# Variants of a minibinder against a HotDog ACOT-type domain-containing protein

The target is a HotDog ACOT-type domain-containing protein: MSDTPDGNIILRTLAMPKDTNIAGDIFGGWVLSQMDIAGGVLAAERAGGRVATVAIDAMKFISPVKVGDVLCIYGRVGRIGTTSLAIHLEAWSERDRGRSQTRVTEGVFVFVHLDEAGNKVAVPG

The starting binder is: DEVRMYRFVLKVDGGGIEIYVKSTRKRAVRFALLVVDRLTKNGHDVELYDGETGELIKRAERVR

Computed backbone of the complex, before any changes:
Amino acid sequence: MSDTPDGNIILRTLAMPKDTNIAGDIFGGWVLSQMDIAGGVLAAERAGGRVATVAIDAMKFISPVKVGDVLCIYGRVGRIGTTSLAIHLEAWSERDRGRSQTRVTEGVFVFVHLDEAGNKVAVPG
Amino acid sequence: DEVRMYRFVLKVDGGGIEIYVKSTRKRAVRFALLVVDRLTKNGHDVELYDGETGELIKRAERVR
Repeated sequence: MSDTPDGNIILRTLAMPKDTNIAGDIFGGWVLSQMDIAGGVLAAERAGGRVATVAIDAMKFISPVKVGDVLCIYGRVGRIGTTSLAIHLEAWSERDRGRSQTRVTEGVFVFVHLDEAGNKVAVPG
Repeated sequence: DEVRMYRFVLKVDGGGIEIYVKSTRKRAVRFALLVVDRLTKNGHDVELYDGETGELIKRAERVR
């Protein structure tokens, strides 16, 4: 079975000591925040403008992230509603200068398209 | 006007975040600036750089 990321690369970032909890483990919340940033990029690109996160569904926490890992977020656009977009995201850790990668987390982030005043508007086409 | 994969670097809290946007350059910059706006509203000071040239595109201070 090929174990490669689904979707396109959206975000890469280094897991730093400052991103750990008291126990020295990388915060799950930090991983979630990186996925939210990545999802927002892709959602804004597809919608052509401002978006906001309204739900996080179907989250799976598979493996821990370690300090020194490069966290890589891949994504694809899923179902598009009238004003909403479901973005499928996979978080992977890279080690050994990209020669080793491990699936860390996956989930579906739901965004809504907003106008400049913050009102929900239709996602184009 | 060519659609390409554009890379940007966000400087947030001592660590860099690379983001990738597939679009024209003008639109890619616009979408990266939306990310800056979201981060400042979440309490971060943010710098946005062109990933290829290293040039600073935007420096923004946290909202409140």

All structures and effects on binding described here are computed predictions, not measurements.

1. With p.Leu34Met, the binder is predicted to grip the target worse than the reference, meaning the best design so far, here the starting binder. Leu34, in the binder's first helix, rests against target Gly49, and methionine also reaches target Arg50. However, binder Ile19 loses contact with target Val41, and binder Arg30 loses its hydrogen bond to the backbone of target Gly48. These losses may outweigh the added reach.

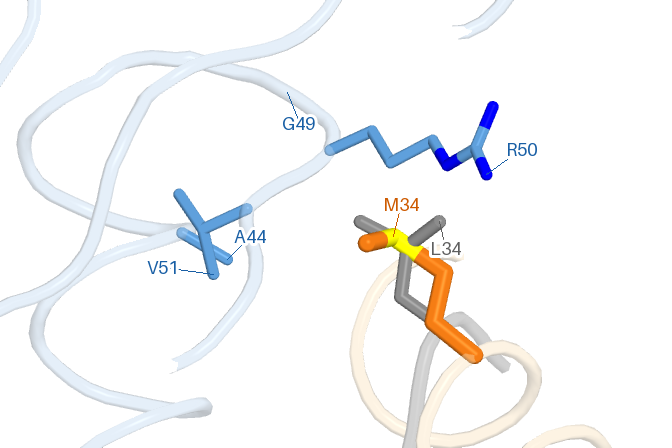
The p.Leu34Met edit near target Gly49 and Arg50, with the old side chain gray, the new one orange and target residues blue. In every panel, a dashed line is a polar contact in that particular model; the text goes by what most predictions agree on, which may be fewer bonds.

2. Bearing p.Ile17Val, the binder is expected to bind less strongly. Ile17, in the binder's second strand, lies against target Leu11 and Thr13, whereas the valine variant cannot be placed reliably on the target. Valine suits a strand but is one carbon smaller, so it may fill this space less well.

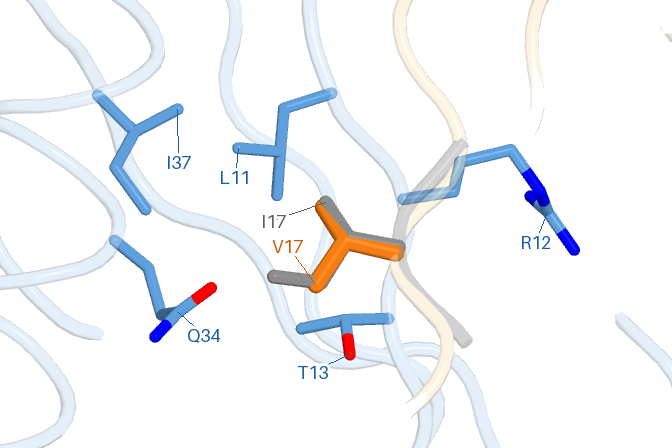
The p.Ile17Val edit with target Leu11, Thr13 and Ile37.

3. For p.Arg38Met, predicted affinity is diminished versus the reference. From the binder's first helix, Arg38 forms a salt bridge with target Asp36 and a hydrogen bond with target Thr53. Methionine trades both for a nonpolar contact with target Val51, and binder Lys22 and Arg30 lose their hydrogen bonds to the target. Packing seems a poor substitute for these polar links.

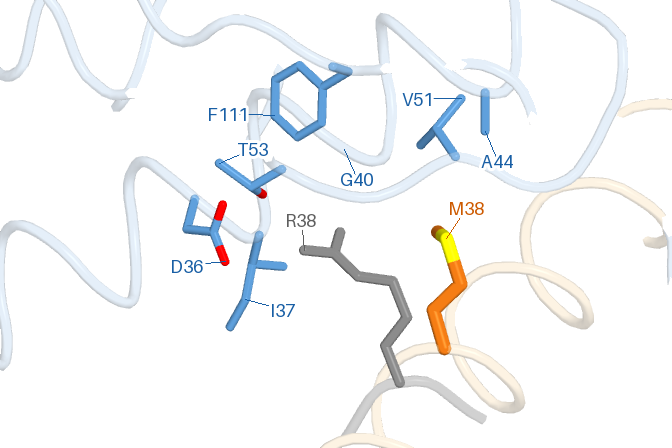
The p.Arg38Met edit among target Asp36, Val51 and Thr53.

4. The binder is modified through p.Tyr20Gln, and its computed affinity falls sharply. Binder Tyr20 pairs its backbone with target Ile10 and nestles against target Ile9, Ile10 and Arg12. With glutamine, no dependable bound arrangement emerges. Glutamine could make the same backbone bond, which suggests that the broad aromatic side chain helps hold the strands together.

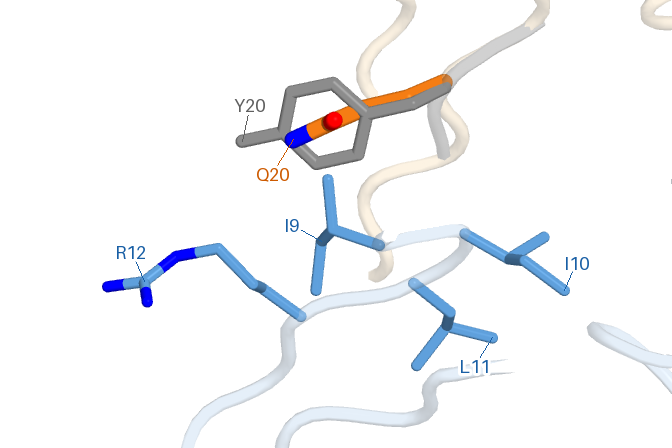
The p.Tyr20Gln variant overlaid on the reference pose, with target Ile9, Ile10 and Arg12.

5. With p.Val12Gln, predicted binding weakens. Neither residue at this position in the binder's first strand touches the target consistently. Elsewhere, binder Val21, Ser23 and Arg27 gain contacts with target Glu45, while binder Lys22, Phe31 and Leu34 lose theirs with target Glu45, Gly48 and Gly49, respectively. The effect appears indirect, perhaps because losing a strand-favoring valine alters how the binder's fold sits.

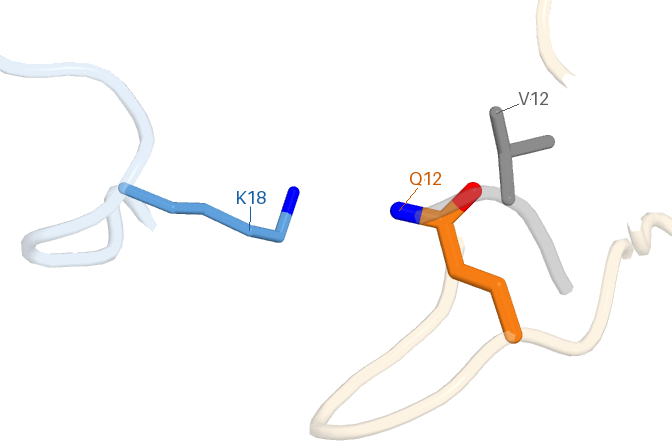
The p.Val12Gln edit, drawn with target Lys18.

6. With p.Glu18Asn, the binder's modelled grip on the target is worse. Binder Glu18, in the second strand, holds target Arg12 through both backbone pairing and a salt bridge. Neutral asparagine keeps the pairing and touches the arginine, but cannot complement its charge, a likely source of the decline. Binder Ile19 and Lys22 also lose contacts, although binder Arg38 gains a hydrogen bond to the backbone of target Asp36.

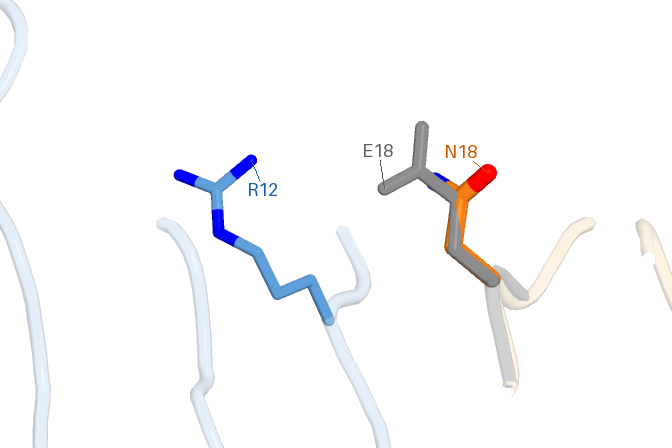
The p.Glu18Asn edit beside target Arg12.

7. Bearing p.Ile17Tyr, the binder is predicted to bind far less strongly. The fit of binder Ile17 against target Leu11 and Thr13 gives way to an uncertain placement of the whole binder. Tyrosine's ring is probably too bulky, and since the smaller valine also does worse, the site appears selective for size and shape.

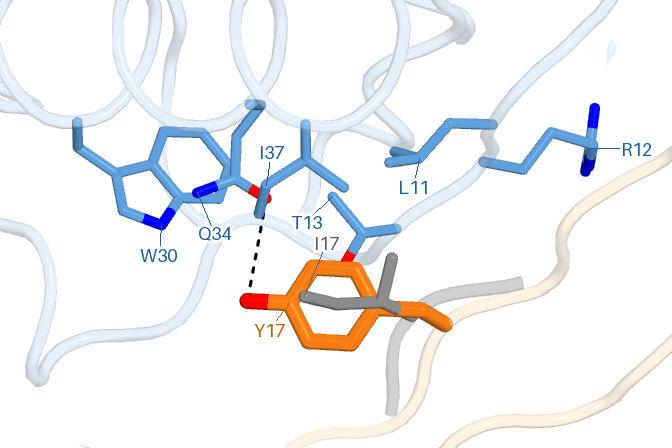
The p.Ile17Tyr edit with target Leu11, Thr13 and Trp30.

8. For p.Lys41Arg, computed affinity is improved, and this variant becomes the reference. In the binder's first helix, lysine and arginine alike put a positive charge near target Arg50, so the edit does not remove that potential repulsion. The one new contact is a hydrogen bond from binder Arg38 to the backbone of target Asp36. Binder Arg41 may help position this neighbor, one helical turn away.

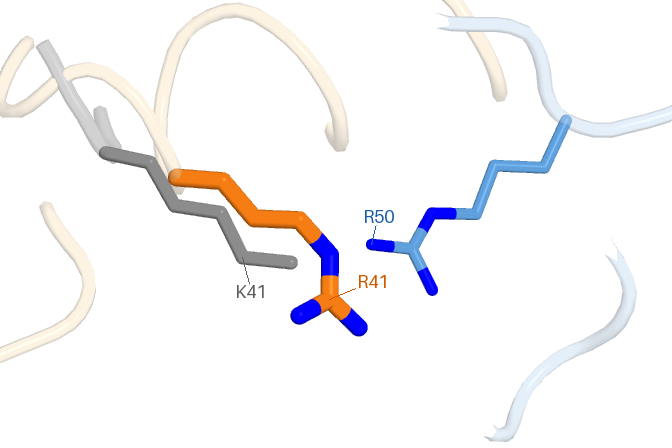
The p.Lys41Arg edit beside target Arg50.

9. When the binder is modified through p.Ile19Asp, its predicted affinity falls steeply. Binder Ile19, in the second strand, spans target Leu11 on a strand and target Val41 on a helix. The aspartate variant has no well-defined position on the target. Burying a carboxylate between these hydrophobic residues would probably strip it of water without offering a polar partner.

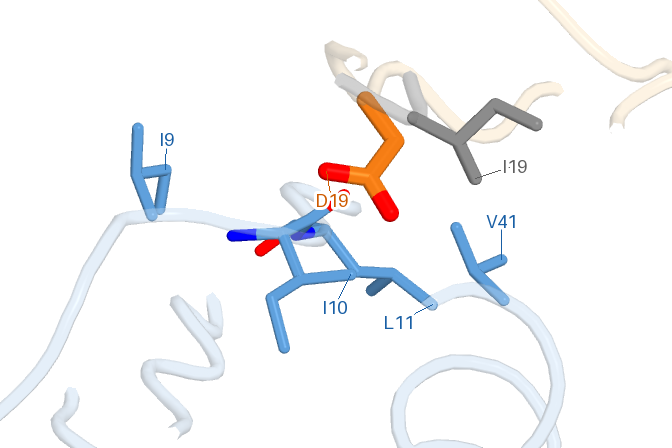
The p.Ile19Asp variant overlaid on the reference pose, with target Leu11 and Val41.

10. With p.Arg38Leu, modelled binding weakens greatly. In the reference, binder Arg38 engages both the side chain and backbone of target Asp36, as well as target Thr53. Leucine's side chain can make none of these bonds, and the variant's docking is uncertain. As with methionine, a hydrophobic residue seems unable to satisfy this polar site.

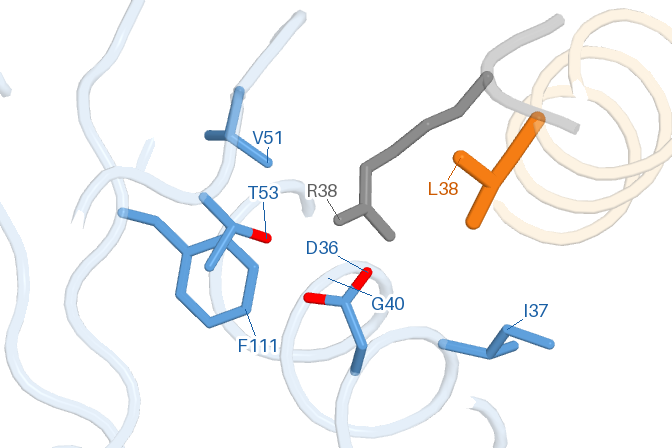
The p.Arg38Leu edit among target Asp36, Ile37 and Thr53.

11. With p.Arg41Gln, the binder is expected to grip the target worse. Glutamine removes the like charge near target Arg50 but makes no lasting contact of its own, and binder Arg38 loses its bond to the backbone of target Asp36. That bond arrives with p.Lys41Arg and leaves with this edit, suggesting that arginine's indirect support outweighs any repulsion.

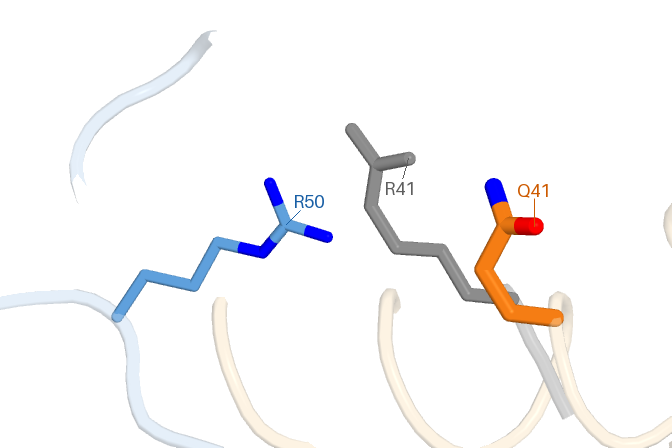
The p.Arg41Gln edit beside target Arg50.

12. Bearing p.Gly15His, the binder is predicted to bind far more strongly. Gly15, in the binder's second strand, has no side chain and no persistent target contact. Histidine lies against target Lys18 and hydrogen-bonds to it, apparently extending the interface at no cost to existing contacts. The reference now carries both p.Lys41Arg and p.Gly15His.

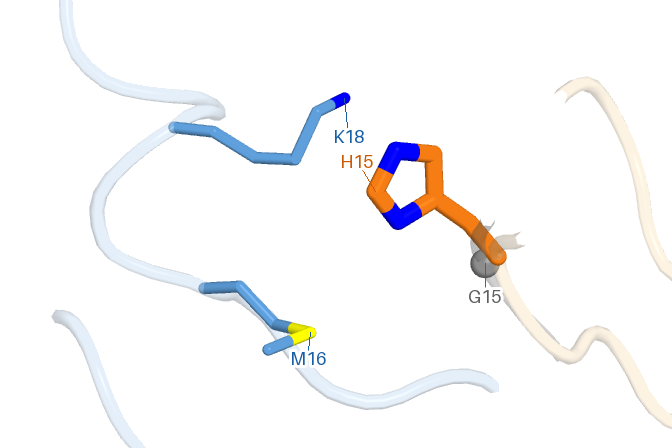
The p.Gly15His edit with target Met16 and Lys18.

13. For p.His15Glu, predicted affinity is roughly retained from the reference. Glutamate still leans on target Lys18 and replaces histidine's hydrogen bond with a salt bridge. It also brings a negative charge near target Asp19, and the backbone of binder Lys22 loses its bond to target Glu45. Gains and costs plausibly cancel, and the reference keeps histidine.

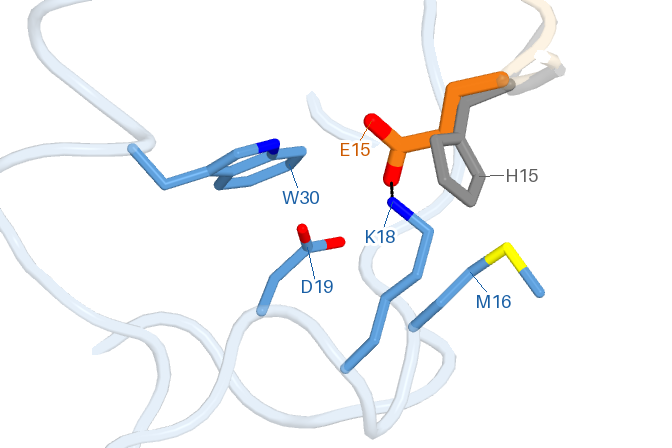
The p.His15Glu edit with target Met16, Lys18 and Asp19.

14. The binder is altered through p.Ile17Gly, and its expected affinity drops sharply. Glycine removes the entire side chain that meets target Leu11 and Thr13, and no trustworthy complex results. Besides leaving a gap, its flexible backbone may loosen the binder strand that pairs with the target.

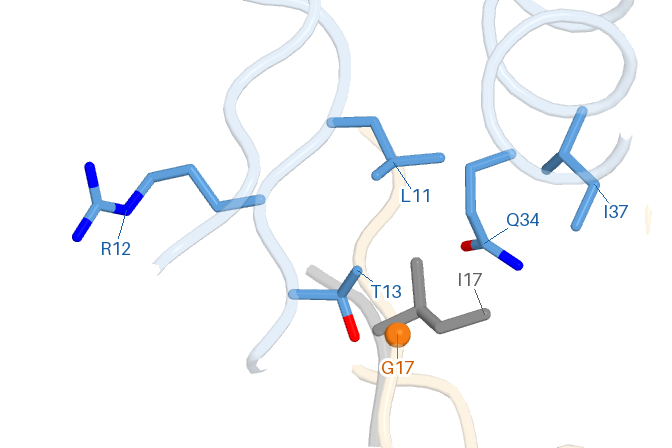
The p.Ile17Gly variant overlaid on the reference pose, with target Leu11 and Thr13.

15. With p.Ile17Glu, computed binding weakens severely. A charged side chain replaces the hydrocarbon that covers target Leu11 and Thr13, and the binder's placement is again unresolved. Together with the valine, tyrosine and glycine variants, this points to a need for both isoleucine's shape and its nonpolar character.

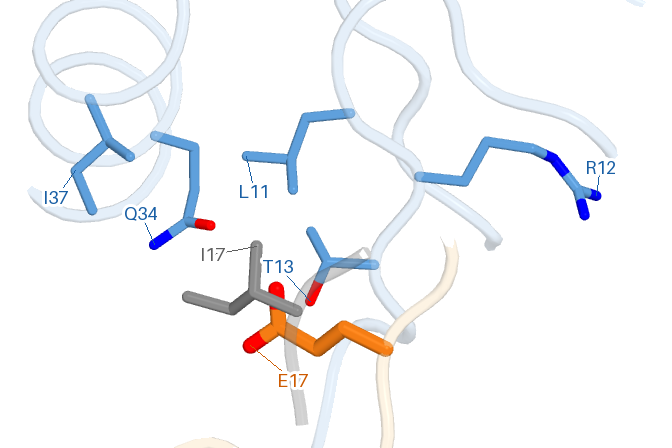
The p.Ile17Glu edit with target Leu11, Thr13 and Gln34.

16. With p.Glu18Val, the binder has a weaker predicted grip on the target. Valine preserves the backbone pairing with target Arg12 but gives up glutamate's salt bridge to it. Polar asparagine and strand-favoring valine both fall short here, so the missing negative charge is the likeliest common cause.

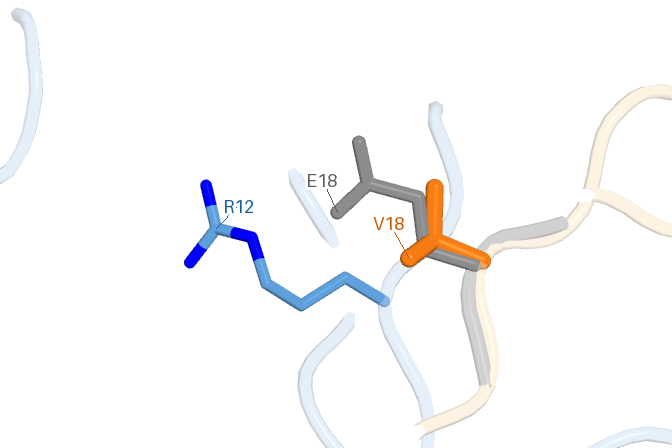
The p.Glu18Val edit beside target Arg12.

17. Bearing p.Arg38Pro, the binder is expected to bind much less strongly. The links from binder Arg38 to target Asp36 and Thr53 disappear, and proline finds no stable contact in their place. Binder Glu18 gains packing against target Arg12, while binder Lys22 loses its bond to target Glu45. Lacking a backbone amide hydrogen, proline may also distort the binder's helix.

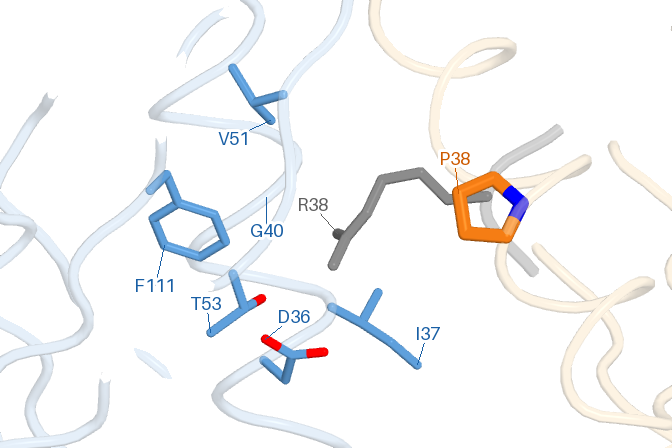
The p.Arg38Pro edit among target Asp36, Val51 and Thr53.

18. For p.Phe31Thr, predicted affinity is improved over the reference, and the edit is kept. Phe31, in the binder's first helix, covers target Ala44, Glu45 and Gly48, whereas threonine meets target Val41 and Glu45. Target Glu45 gains a hydrogen bond from binder Ser23 and a salt bridge from binder Arg27, and binder Met5 reaches target Asn8. The smaller side chain may let the surfaces settle into these contacts, offsetting the hydrogen bonds that binder Lys22 and Arg30 lose.

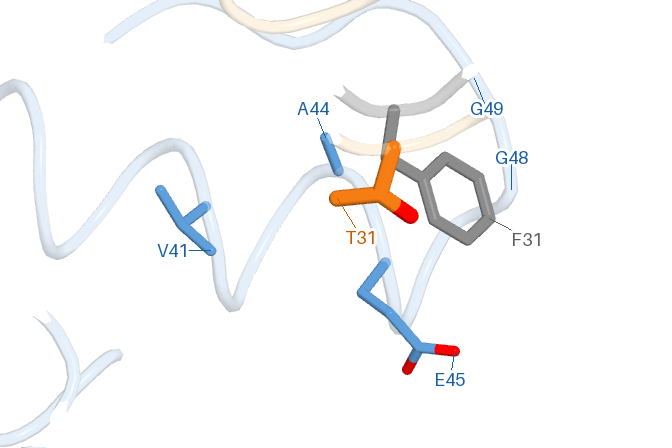
The p.Phe31Thr edit with target Val41, Ala44, Glu45 and Gly48.

The best design overall combines p.Gly15His, p.Phe31Thr and p.Lys41Arg. It is predicted to bind far better than the starting binder, and its interface is modelled with confidence.

Its sequence is: DEVRMYRFVLKVDGHGIEIYVKSTRKRAVRTALLVVDRLTRNGHDVELYDGETGELIKRAERVR

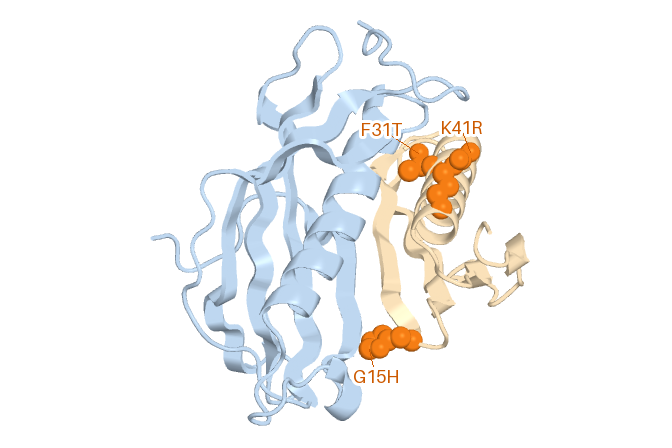
The whole final complex, with the target pale blue, the binder pale orange and the altered binder side chains His15, Thr31 and Arg41 as orange spheres.

For this target, the predictions favor a binder strand that pairs with the backbone of target Ile10 and Arg12. Along it, they favor isoleucine at binder positions 17 and 19 to cover the surface around target Leu11, a negative charge at 18 for target Arg12, and aromatic tyrosine at 20. Binder position 15 benefits from a side chain able to bond with target Lys18, with histidine and glutamate serving about equally.

On the binder's helix, the predictions favor Arg38 facing target Asp36 and Thr53, arginine over lysine or glutamine at 41, and leucine over methionine at 34. Compact threonine is preferred to phenylalanine at binder position 31, possibly because it lets polar neighbors reach target Glu45.

The edits to avoid, on these predictions, are those that change the size of binder Ile17, put a negative charge at binder position 17 or 19, remove the ring of binder Tyr20, or neutralize binder Glu18 or Arg38. Even binder Val12, which has no regular partner on the target, is better kept than changed to glutamine.